# Side-chain changes in a nanobody modelled against a winged helix-turn-helix protein

The target is a winged helix-turn-helix domain-containing protein from Zetaproteobacteria.

Target sequence: MSASTSQQRNEIIRMIRSKGRMSTLDARNNGIMHPAMRVKELRNQGHKIVTNWINQTDHAGIGHRIAVYTIDGGSHA

Starting nanobody, numbered sequentially along the chain: QVKLQQSGGGLVQPGGSLRLSCAASESNRIDDGMGWYRQAPGNQRELVATIIRSGKTSYADSVKGRFTISRDNAKNTVYLQMNNLEPGDTAVYYCNLAREGPGGGEIDYWGQGTQVTVSS

Folding the sequences together gives this model.
């Protein structure tokens, strides 16, 4: 089992918990090149990660969308 | 399809330096990630360094302070300056571009690989 992918999954959870969300850009800013695959793994482990989309305009004015990930709040008191 | 053309690499003595280059056939998007991976025979491919279009970087602990990733957006090129090379840095180095696919997920583009050998 690769400790680096496990560390990346843990880091994704920490980012979402601390900042409320993580975009694909946020992930790549922190050296996580494949956030969608890590999120798929986290979902398979039972985490309730919600994907939303935002529009991103590149330097040439062409739009595309990127994912923004949040955690369904789950239980709280 | 983004094409990544690598250059650089070769044989160097311990303590030496090399600079790798990776030219992309098109400009990065703001959310694209580029970076370098390396793989020695019998080992898992290891992420070495990453850079995004804005210039923000990250490094594996094993190379911090010795390797520097940089980019020239006008040339669509990413560089890896490798200083104080050690025999443990011997590997094939691969340039990567990770991009968000239209339906989500990642699309990976890979360079052809270049051998770096650190040996007396």
């Amino acid at each position: 089992m690769s400790a680096s992918t496990s560390q990346q999954r843990n880091e994704i959870i920490r980012m979402i918990r601390s900042k409320g969300r993580m975009s694909t850009l946020d992930a790549r800013n922190n050296g996580i090149m494949h956030p969608a695959m890590r999120v798929k793994e986290l979902r398979n482990q039972g985490h309730k990660i919600v994907t939303n989309w935002i529009n991103q305009t590149d330097h040439a004015g062409i739009g595309h969308r990127i994912a923004v990930y949040t955690i369904d709040g789950g239980s709280h008191a | 399809q983004v094409k990544l053309q690598q250059s650089g690499g070769g044989l160097v003595q311990p303590g030496g330096s090399l600079r790798l280059s990776c030219a992309a056939s098109e400009s990065n998007r703001i959310d694209d990630g580029m970076g370098w991976y390396r793989q020695a025979p019998g080992n898992q491919r290891e992420l070495v360094a990453t850079i995004i279009r804005s210039g923000k970087t990250s490094y594996a602990d094993s190379v911090k302070g010795r390797f520097t990733i940089s980019r020239d957006n006008a040339k669509n090129t990413v560089y890896l300056q490798m200083n104080n090379l050690e025999p443990g840095d011997t590997a094939v180095y691969y340039c990567n571009l990770a991009r968000e696919g239209p339906g989500g997920g990642e699309i990976d583009y890979w360079g052809q690989g270049t051998q770096v050998t650190v040996s007396s």

All structures and binding outcomes described here are computed predictions, not measurements.

## 1. Lys56 to Tyr, Arg99 to Gln and Asp108 to Asn

The variant with binder Lys56 changed to Tyr, Arg99 to Gln and Asp108 to Asn is predicted to bind far less tightly than the parent, meaning the best design so far. In the parent, Lys56 in CDR2 rests against target Asn29, while in CDR3 Arg99 grazes target Arg28 and Asp108 hydrogen-bonds to target His34. The variant cannot be placed reliably, so the loss cannot be traced to one change.

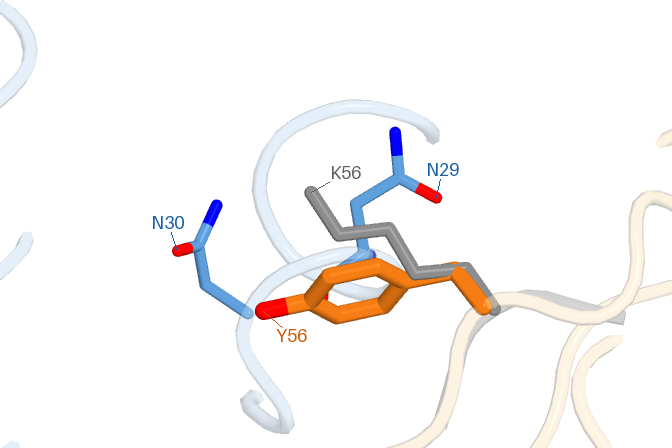
Lys56 to Tyr, laid onto the parent's pose near target Asn29 and Asn30, with the old side chain gray, the new one orange and target residues blue. Each close-up shows one of several predicted models, with close polar atoms joined by dashes; the discussion ignores those that don't recur across predictions.

## 2. Gly105 to Met

When Gly105 in the binder's CDR3 becomes Met, predicted binding is greatly weakened. The glycine lightly touches target Ala36, whereas methionine finds no lasting contact, and the backbone of binder Pro102 loses its hydrogen bond to target Arg65. Glycine permits backbone conformations that other residues resist, so the change may reshape the loop.

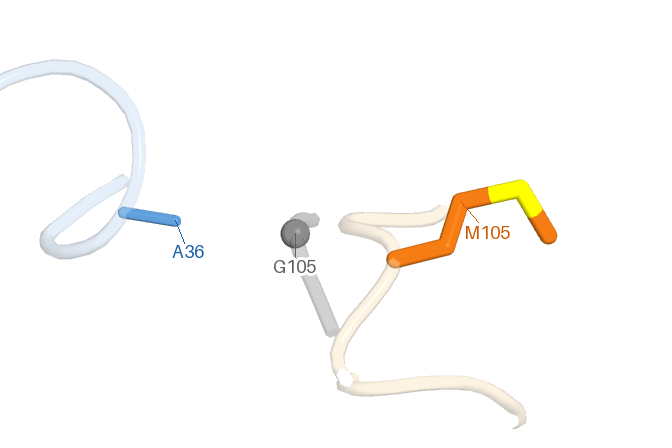
Gly105 to Met, shown with target Ala36.

## 3. Asp31 to Glu, Arg99 to Thr and Glu106 to Asp

With binder Asp31 changed to Glu, Arg99 to Thr and Glu106 to Asp, computed affinity improves over the parent. In CDR1, the longer Glu31 keeps the packing against target Leu25, His64 and Ile66 and the hydrogen bonds to His64 and Arg28, and also reaches Thr24. Thr99 makes a backbone hydrogen bond to target Arg28, which the arginine only brushed. Asp106 retains its contacts with target His34 and Ala36, adding a salt bridge to Arg28 and a hydrogen bond to the Met37 backbone.

Elsewhere, binder Asn28 gains a backbone-to-backbone hydrogen bond with target His59, and binder Ile30 meets target Leu25. Removing a positive charge near target Arg28 may help, but no change can be credited alone. All three are carried forward.

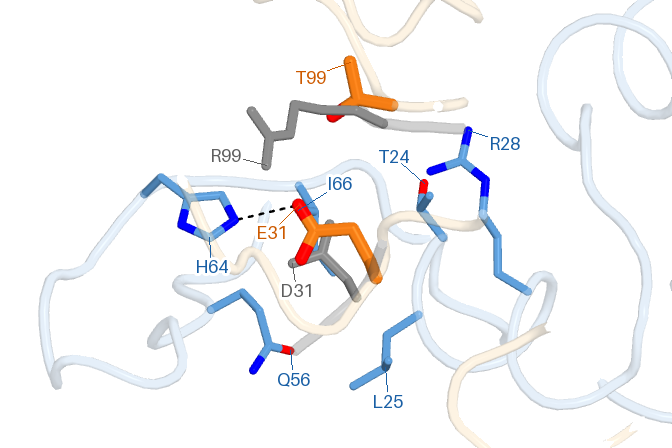
Asp31 to Glu and Arg99 to Thr, shown with target Thr24, Leu25, Arg28, Gln56, His64 and Ile66.

## 4. Asp32 to Gly, Ser54 to Tyr and Gly104 to Glu

With Asp32 changed to Gly, Ser54 to Tyr and Gly104 to Glu, the binder is expected to bind much worse. The original contacts are all marginal: Asp32 with target Arg28, Ser54 with target Asn29, and Gly104 with target Ala36, Trp53 and Tyr69. No dependable pose emerges, suggesting that even lightly touching positions can matter, perhaps through loop shape.

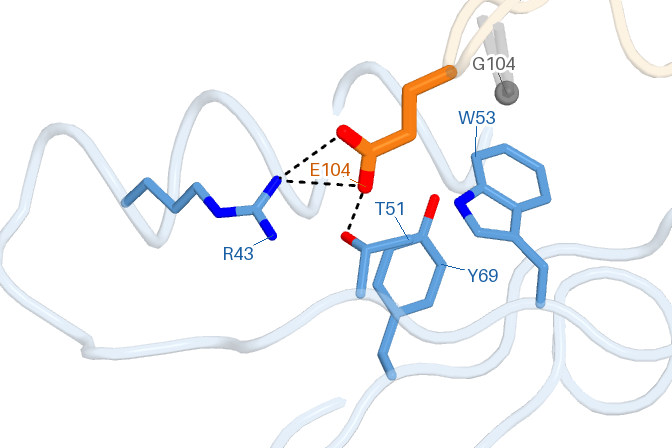
Gly104 to Glu, shown with target Arg43, Thr51, Trp53 and Tyr69.

## 5. Gly33 to Arg, Ile52 to Phe and Tyr59 to Gly

If binder Gly33 becomes Arg, Ile52 becomes Phe and Tyr59 becomes Gly, the model predicts far weaker binding. In the parent, Ile52 lies against target Arg28 and Asn29, Gly33 skims target Arg28 and Met33, and Tyr59 just reaches target Met1. Added bulk and positive charge around target Arg28 could be responsible, but the variant's placement is too uncertain to tell.

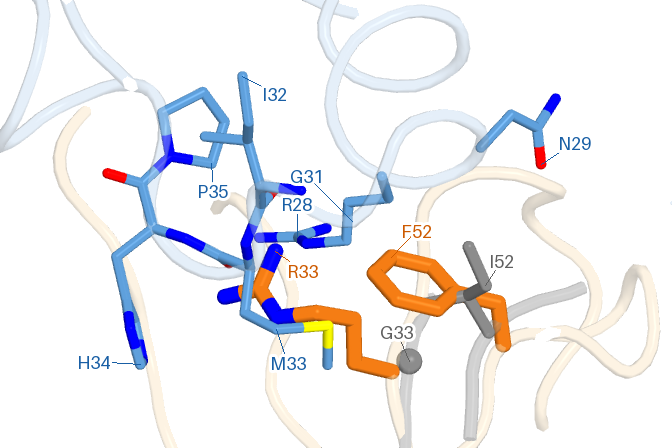
Ile52 to Phe and Gly33 to Arg, laid onto the parent's pose near target Arg28, Asn29, Met33 and His34.

## 6. Ser54 to Lys, Tyr59 to Phe and Thr99 to Phe

The variant with binder Ser54 changed to Lys, Tyr59 to Phe and Thr99 to Phe is predicted to bind much less tightly. Ser54 and Tyr59 lie at the fringe of the parent's interface, while the Thr99 backbone bonds to target Arg28. An aromatic ring might crowd that bond, although with three changes and no trustworthy pose this remains conjecture.

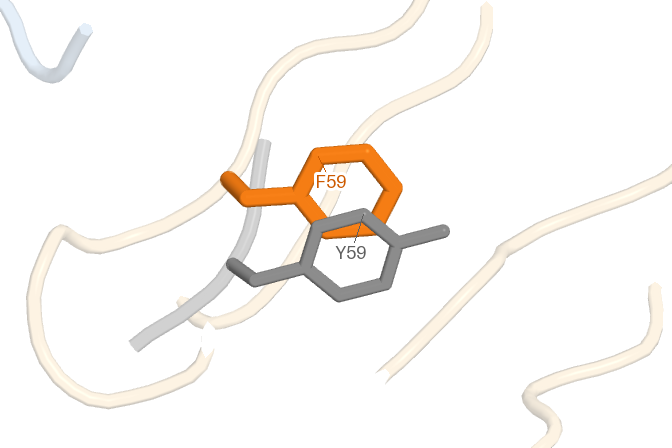
Tyr59 to Phe, with no target residue close enough to be drawn.

## 7. Thr99 to Ser

When binder Thr99 is replaced by Ser, modelled binding improves. Serine keeps the backbone hydrogen bond to target Arg28, and the backbone of binder Ala98 now forms one as well. Removing threonine's branching methyl group may let this stretch of CDR3 settle more closely around the arginine. Ser99 joins the parent.

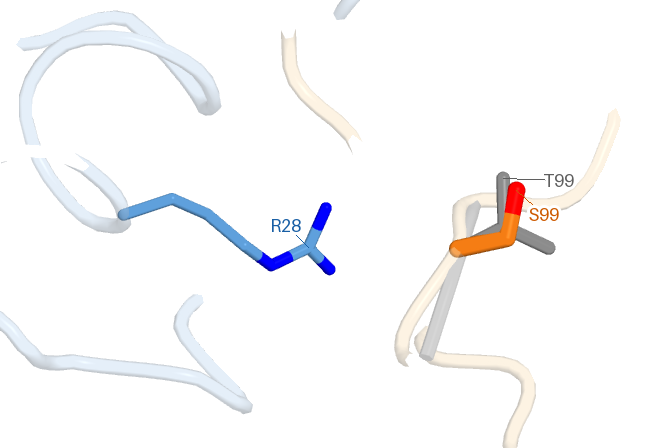
Thr99 to Ser, shown with target Arg28.

## 8. Ser99 to Gln

Changing binder Ser99 to Gln diminishes the predicted affinity. The backbone bond to target Arg28 persists, and binder Asp106 regains a salt bridge to that arginine which the serine parent lacks, so the contacts do not explain the decline. Since serine outperforms both threonine and glutamine, a position that bonds through its backbone may be best served by a small side chain.

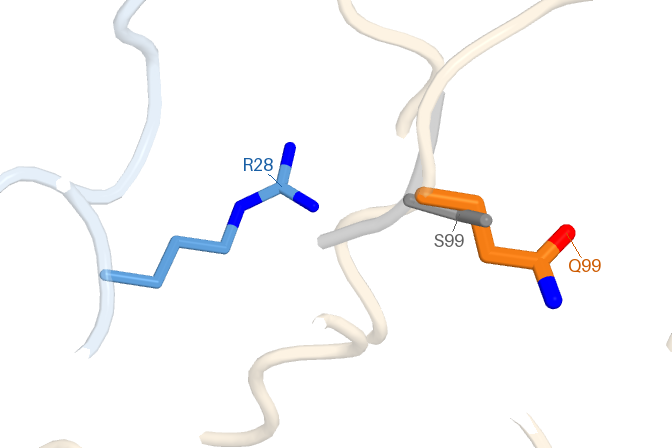
Ser99 to Gln, shown with target Arg28.

## 9. Asn28 to Lys, Lys56 to Ala and Ala98 to Asp

With Asn28 changed to Lys, Lys56 to Ala and Ala98 to Asp, the binder is expected to bind far worse. In the parent, Asn28 packs against target Asp58 and His59 and hydrogen-bonds to the latter, Lys56 meets target Asn29, and Ala98 sits against target Met33. A carboxylate may suit that methionine poorly, but the variant has no reliable pose in which to separate the effects.

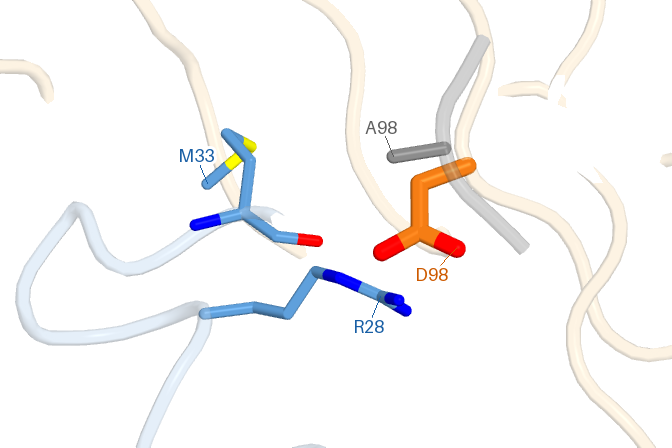
Ala98 to Asp, laid onto the parent's pose near target Arg28 and Met33.

## 10. Asp108 to Leu

If binder Asp108 becomes Leu, the computed binding is much weaker. The aspartate both packs against target His34 and hydrogen-bonds to it, and leucine, though similar in shape, has no side-chain atom able to make that bond. The model no longer settles on a pose. This single change suggests that the histidine needs a polar partner.

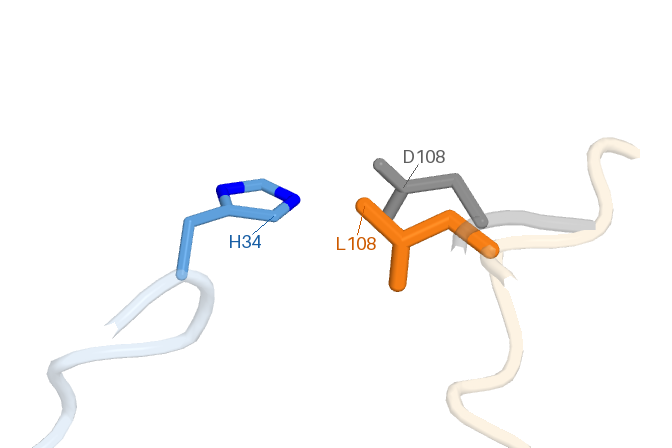
Asp108 to Leu, laid onto the parent's pose near target His34.

## 11. Gly33 to Glu, Arg53 to Val and Gly105 to Tyr

The variant with binder Gly33 changed to Glu, Arg53 to Val and Gly105 to Tyr is predicted to bind far less tightly. Valine cannot reproduce a side-chain hydrogen bond from Arg53 to target His59, and two glycines at the target surface acquire bulk. No credible pose results. The outcome agrees with the sensitivity of Gly105 in step 2, without isolating it.

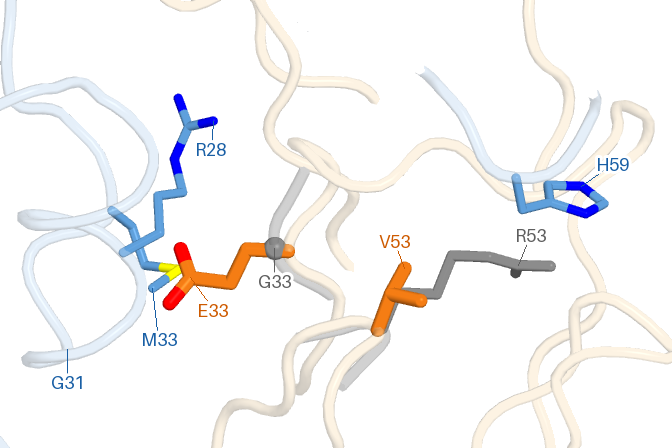
Arg53 to Val and Gly33 to Glu, laid onto the parent's pose near target Arg28, Gly31, Met33 and His59.

## 12. Ser27 to Leu, Ala98 to Leu and Gly105 to Leu

When leucine replaces binder Ser27, Ala98 and Gly105 together, predicted binding is severely weakened. Ser27 and Gly105 only brush target His59 and Ala36, respectively, while Ala98 contacts target Arg28 and Met33. The larger side chains may not fit, though the variant cannot be positioned well enough to show this. Every replacement of Gly105 so far accompanies a large predicted loss.

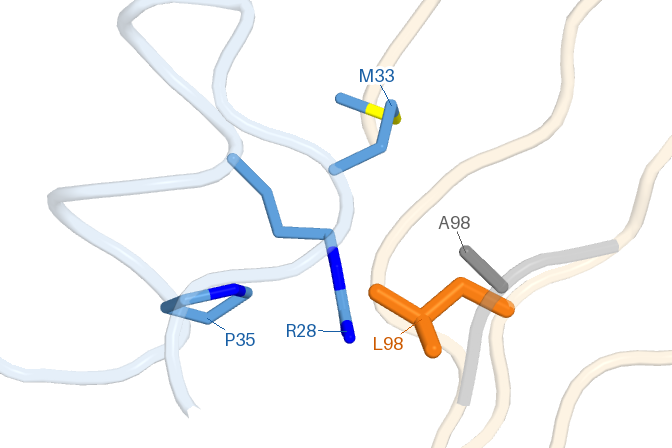
Ala98 to Leu, laid onto the parent's pose near target Arg28, Met33 and Pro35.

## 13. Arg53 to Met

With binder Arg53 changed to Met, modelled affinity stays about level with the parent. Methionine preserves the packing against target His59 but not the hydrogen bond, and binder Ala98 loses its backbone bond to target Arg28. A long, flexible side chain therefore seems sufficient at this CDR2 position, charged or not. With no gain, the parent keeps Arg53.

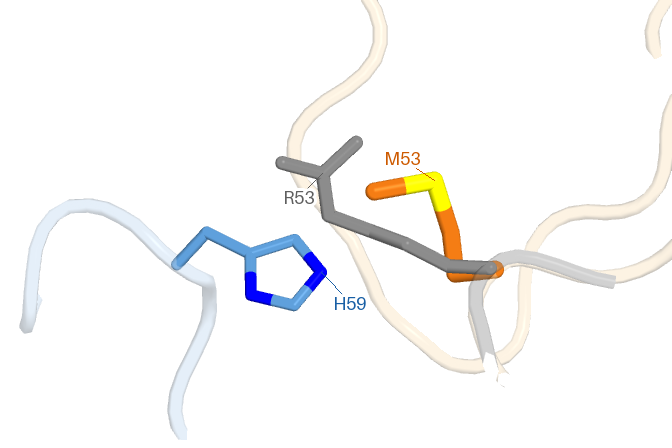
Arg53 to Met, shown with target His59.

## 14. Pro102 to Met

With Met in place of Pro102, the binder is expected to bind worse. The proline's backbone hydrogen-bonds to target Arg65, whereas the methionine loses that bond and makes only glancing contact with target Trp53. Proline's ring restricts the backbone and probably helps hold this part of CDR3 in position for the bond.

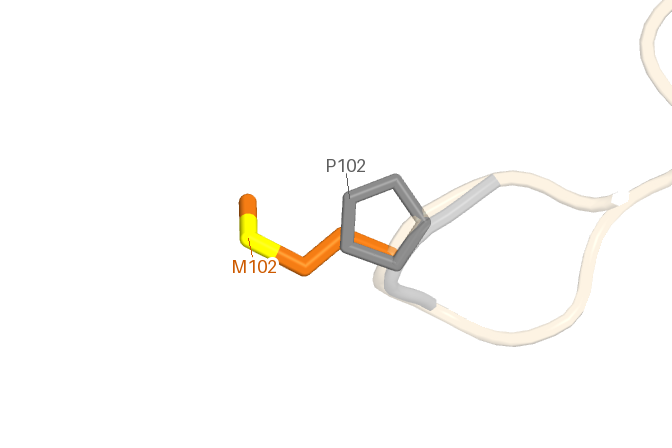
Pro102 to Met, with no target residue near enough to appear.

## 15. Asn28 to Val, Ser58 to Gly and Asp106 to Glu

If binder Asn28 becomes Val, Ser58 becomes Gly and Asp106 returns to Glu, much weaker binding is predicted. Valine removes the amide beside target His59, Ser58 has only faint contact with target Met1 and Gly31, and glutamate lengthens the acid that bonds to the backbone of target Ala36 and Met37. The pose becomes uncertain. Glu106 is compatible with a pose in the starting design, so its return alone may not explain this.

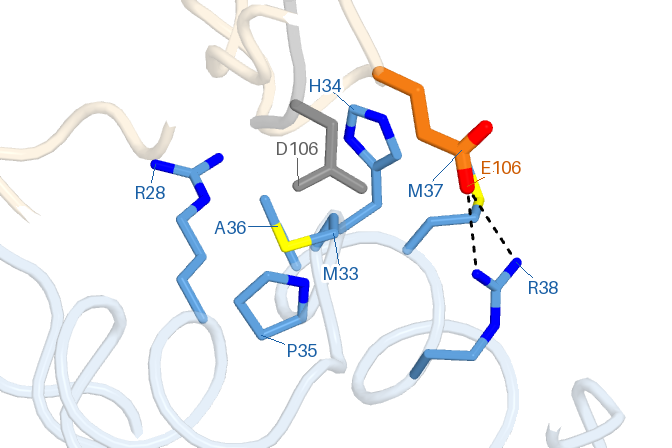
Asp106 to Glu, shown with target Arg28 and the stretch from Met33 to Arg38.

## 16. Arg29 to Gly

The variant with binder Arg29 changed to Gly is predicted to bind far less tightly. The arginine packs against target His64, and without it no convincing pose is found. Glycine removes both the packing surface and the charge, and may also loosen CDR1; this step cannot distinguish among those effects.

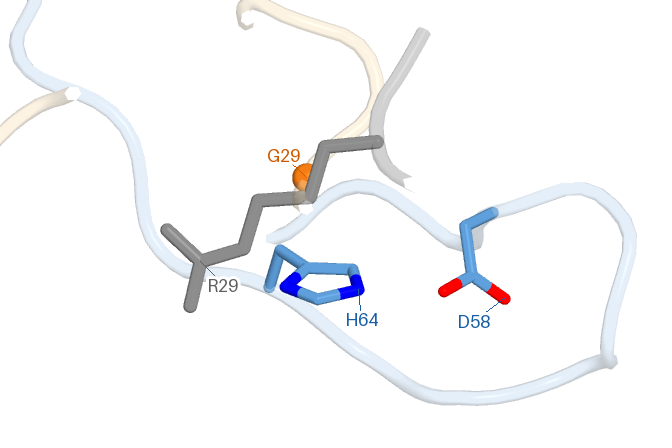
Arg29 to Gly, shown with target Asp58 and His64.

## 17. Glu100 to Asp

When binder Glu100 is shortened to Asp, computed binding is greatly weakened. Aspartate keeps the contacts with target Thr24 but loses the packing against Ile66 and the hydrogen bond to the Ala67 backbone. Both Asp100 and binder Asp106 gain salt bridges to target Arg28, while binder Glu31 stops packing against target His64 and binder Ala98 loses its backbone bond. Glutamate's reach to the target strand appears to matter more than the added charge pairs.

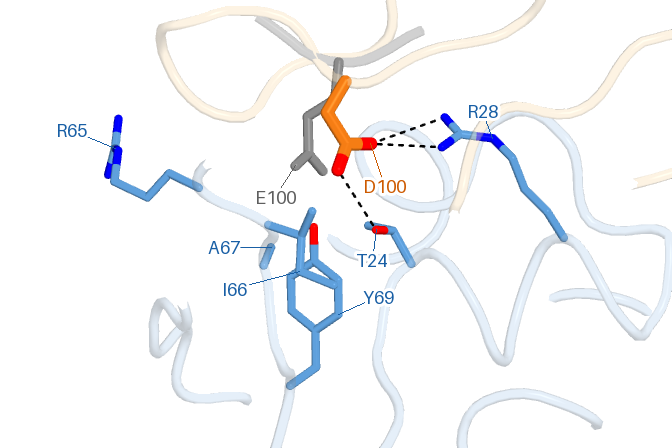
Glu100 to Asp, shown with target Thr24, Arg28, Arg65, Ile66, Ala67 and Tyr69.

## 18. Asp32 to Trp

Changing binder Asp32 to Trp sharply lowers the predicted affinity. The aspartate only grazes target Arg28, yet the variant cannot be docked with confidence. Tryptophan may crowd the site, or the acid may support local charge balance or loop shape. The latter would also fit step 4, where glycine occupies this position alongside other changes.

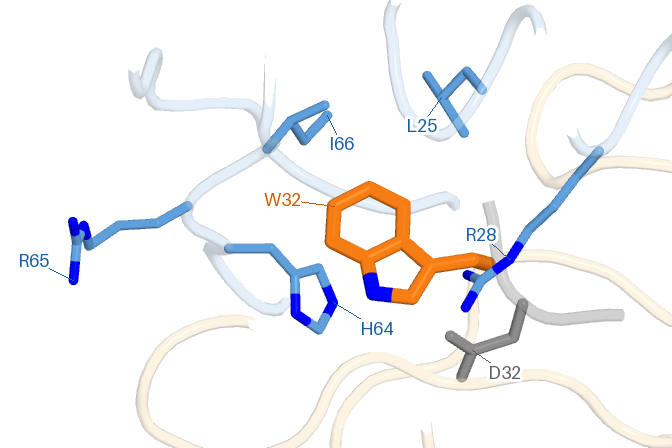
Asp32 to Trp, shown with target Leu25, Arg28, His64, Arg65 and Ile66.

## 19. Arg29 to Tyr

With Tyr in place of Arg29, the binder is expected to bind much worse. Tyrosine still packs against target His64, although binder Ile30 loses contact with target Leu25, a modest difference that does not fully explain the decline. As glycine also fares poorly, the position may need arginine's flexible length or its positive charge near target Asp58.

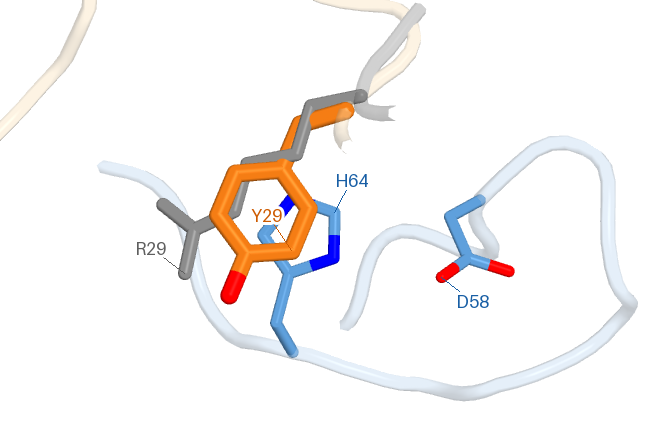
Arg29 to Tyr, shown with target Asp58 and His64.

## What the predictions favor

The best design is the one reached in step 7, which differs from the start by Asp31 to Glu, Arg99 to Ser and Glu106 to Asp. It is predicted to bind better than the starting nanobody, with moderate confidence in the modelled interface.

Final sequence: QVKLQQSGGGLVQPGGSLRLSCAASESNRIEDGMGWYRQAPGNQRELVATIIRSGKTSYADSVKGRFTISRDNAKNTVYLQMNNLEPGDTAVYYCNLASEGPGGGDIDYWGQGTQVTVSS

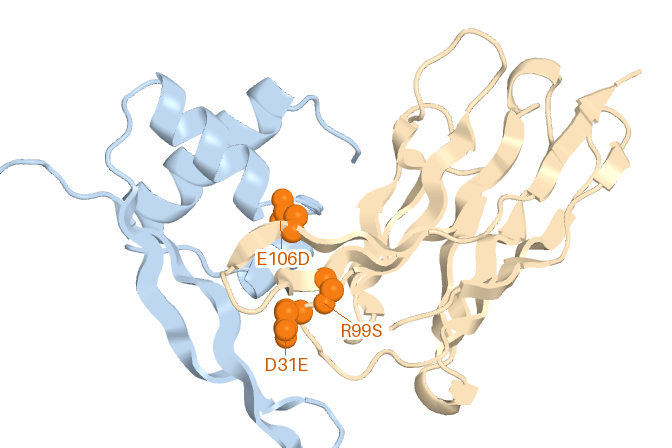
The whole final complex, with the target pale blue, the binder pale orange and the side chains that differ from the start as orange spheres.

The predictions favor a binder that surrounds target Arg28 with backbone hydrogen bonds, here from Glu31, Ala98 and Ser99, with serine the preferred residue tried at position 99. In CDR3, they favor the full length of Glu100 for reaching target Ile66 and Ala67, Pro102 for the backbone bond to target Arg65, glycine at 105, and a hydrogen-bonding Asp108 beside target His34. Asp106 meets the backbone of target Ala36 and Met37, although its benefit, like that of Glu31, is seen only in combination.

In CDR1, the predictions favor keeping Arg29 against target His64 and Asp32 near target Arg28, with binder Asn28 and Ile30 extending the interface to target His59 and Leu25. In CDR2, position 53 accepts either arginine or methionine against target His59. The predictions disfavor bulky replacements at binder positions 32 and 105, a shorter acid at 100 and leucine at 108, and added salt bridges to target Arg28 do not by themselves signal a better design.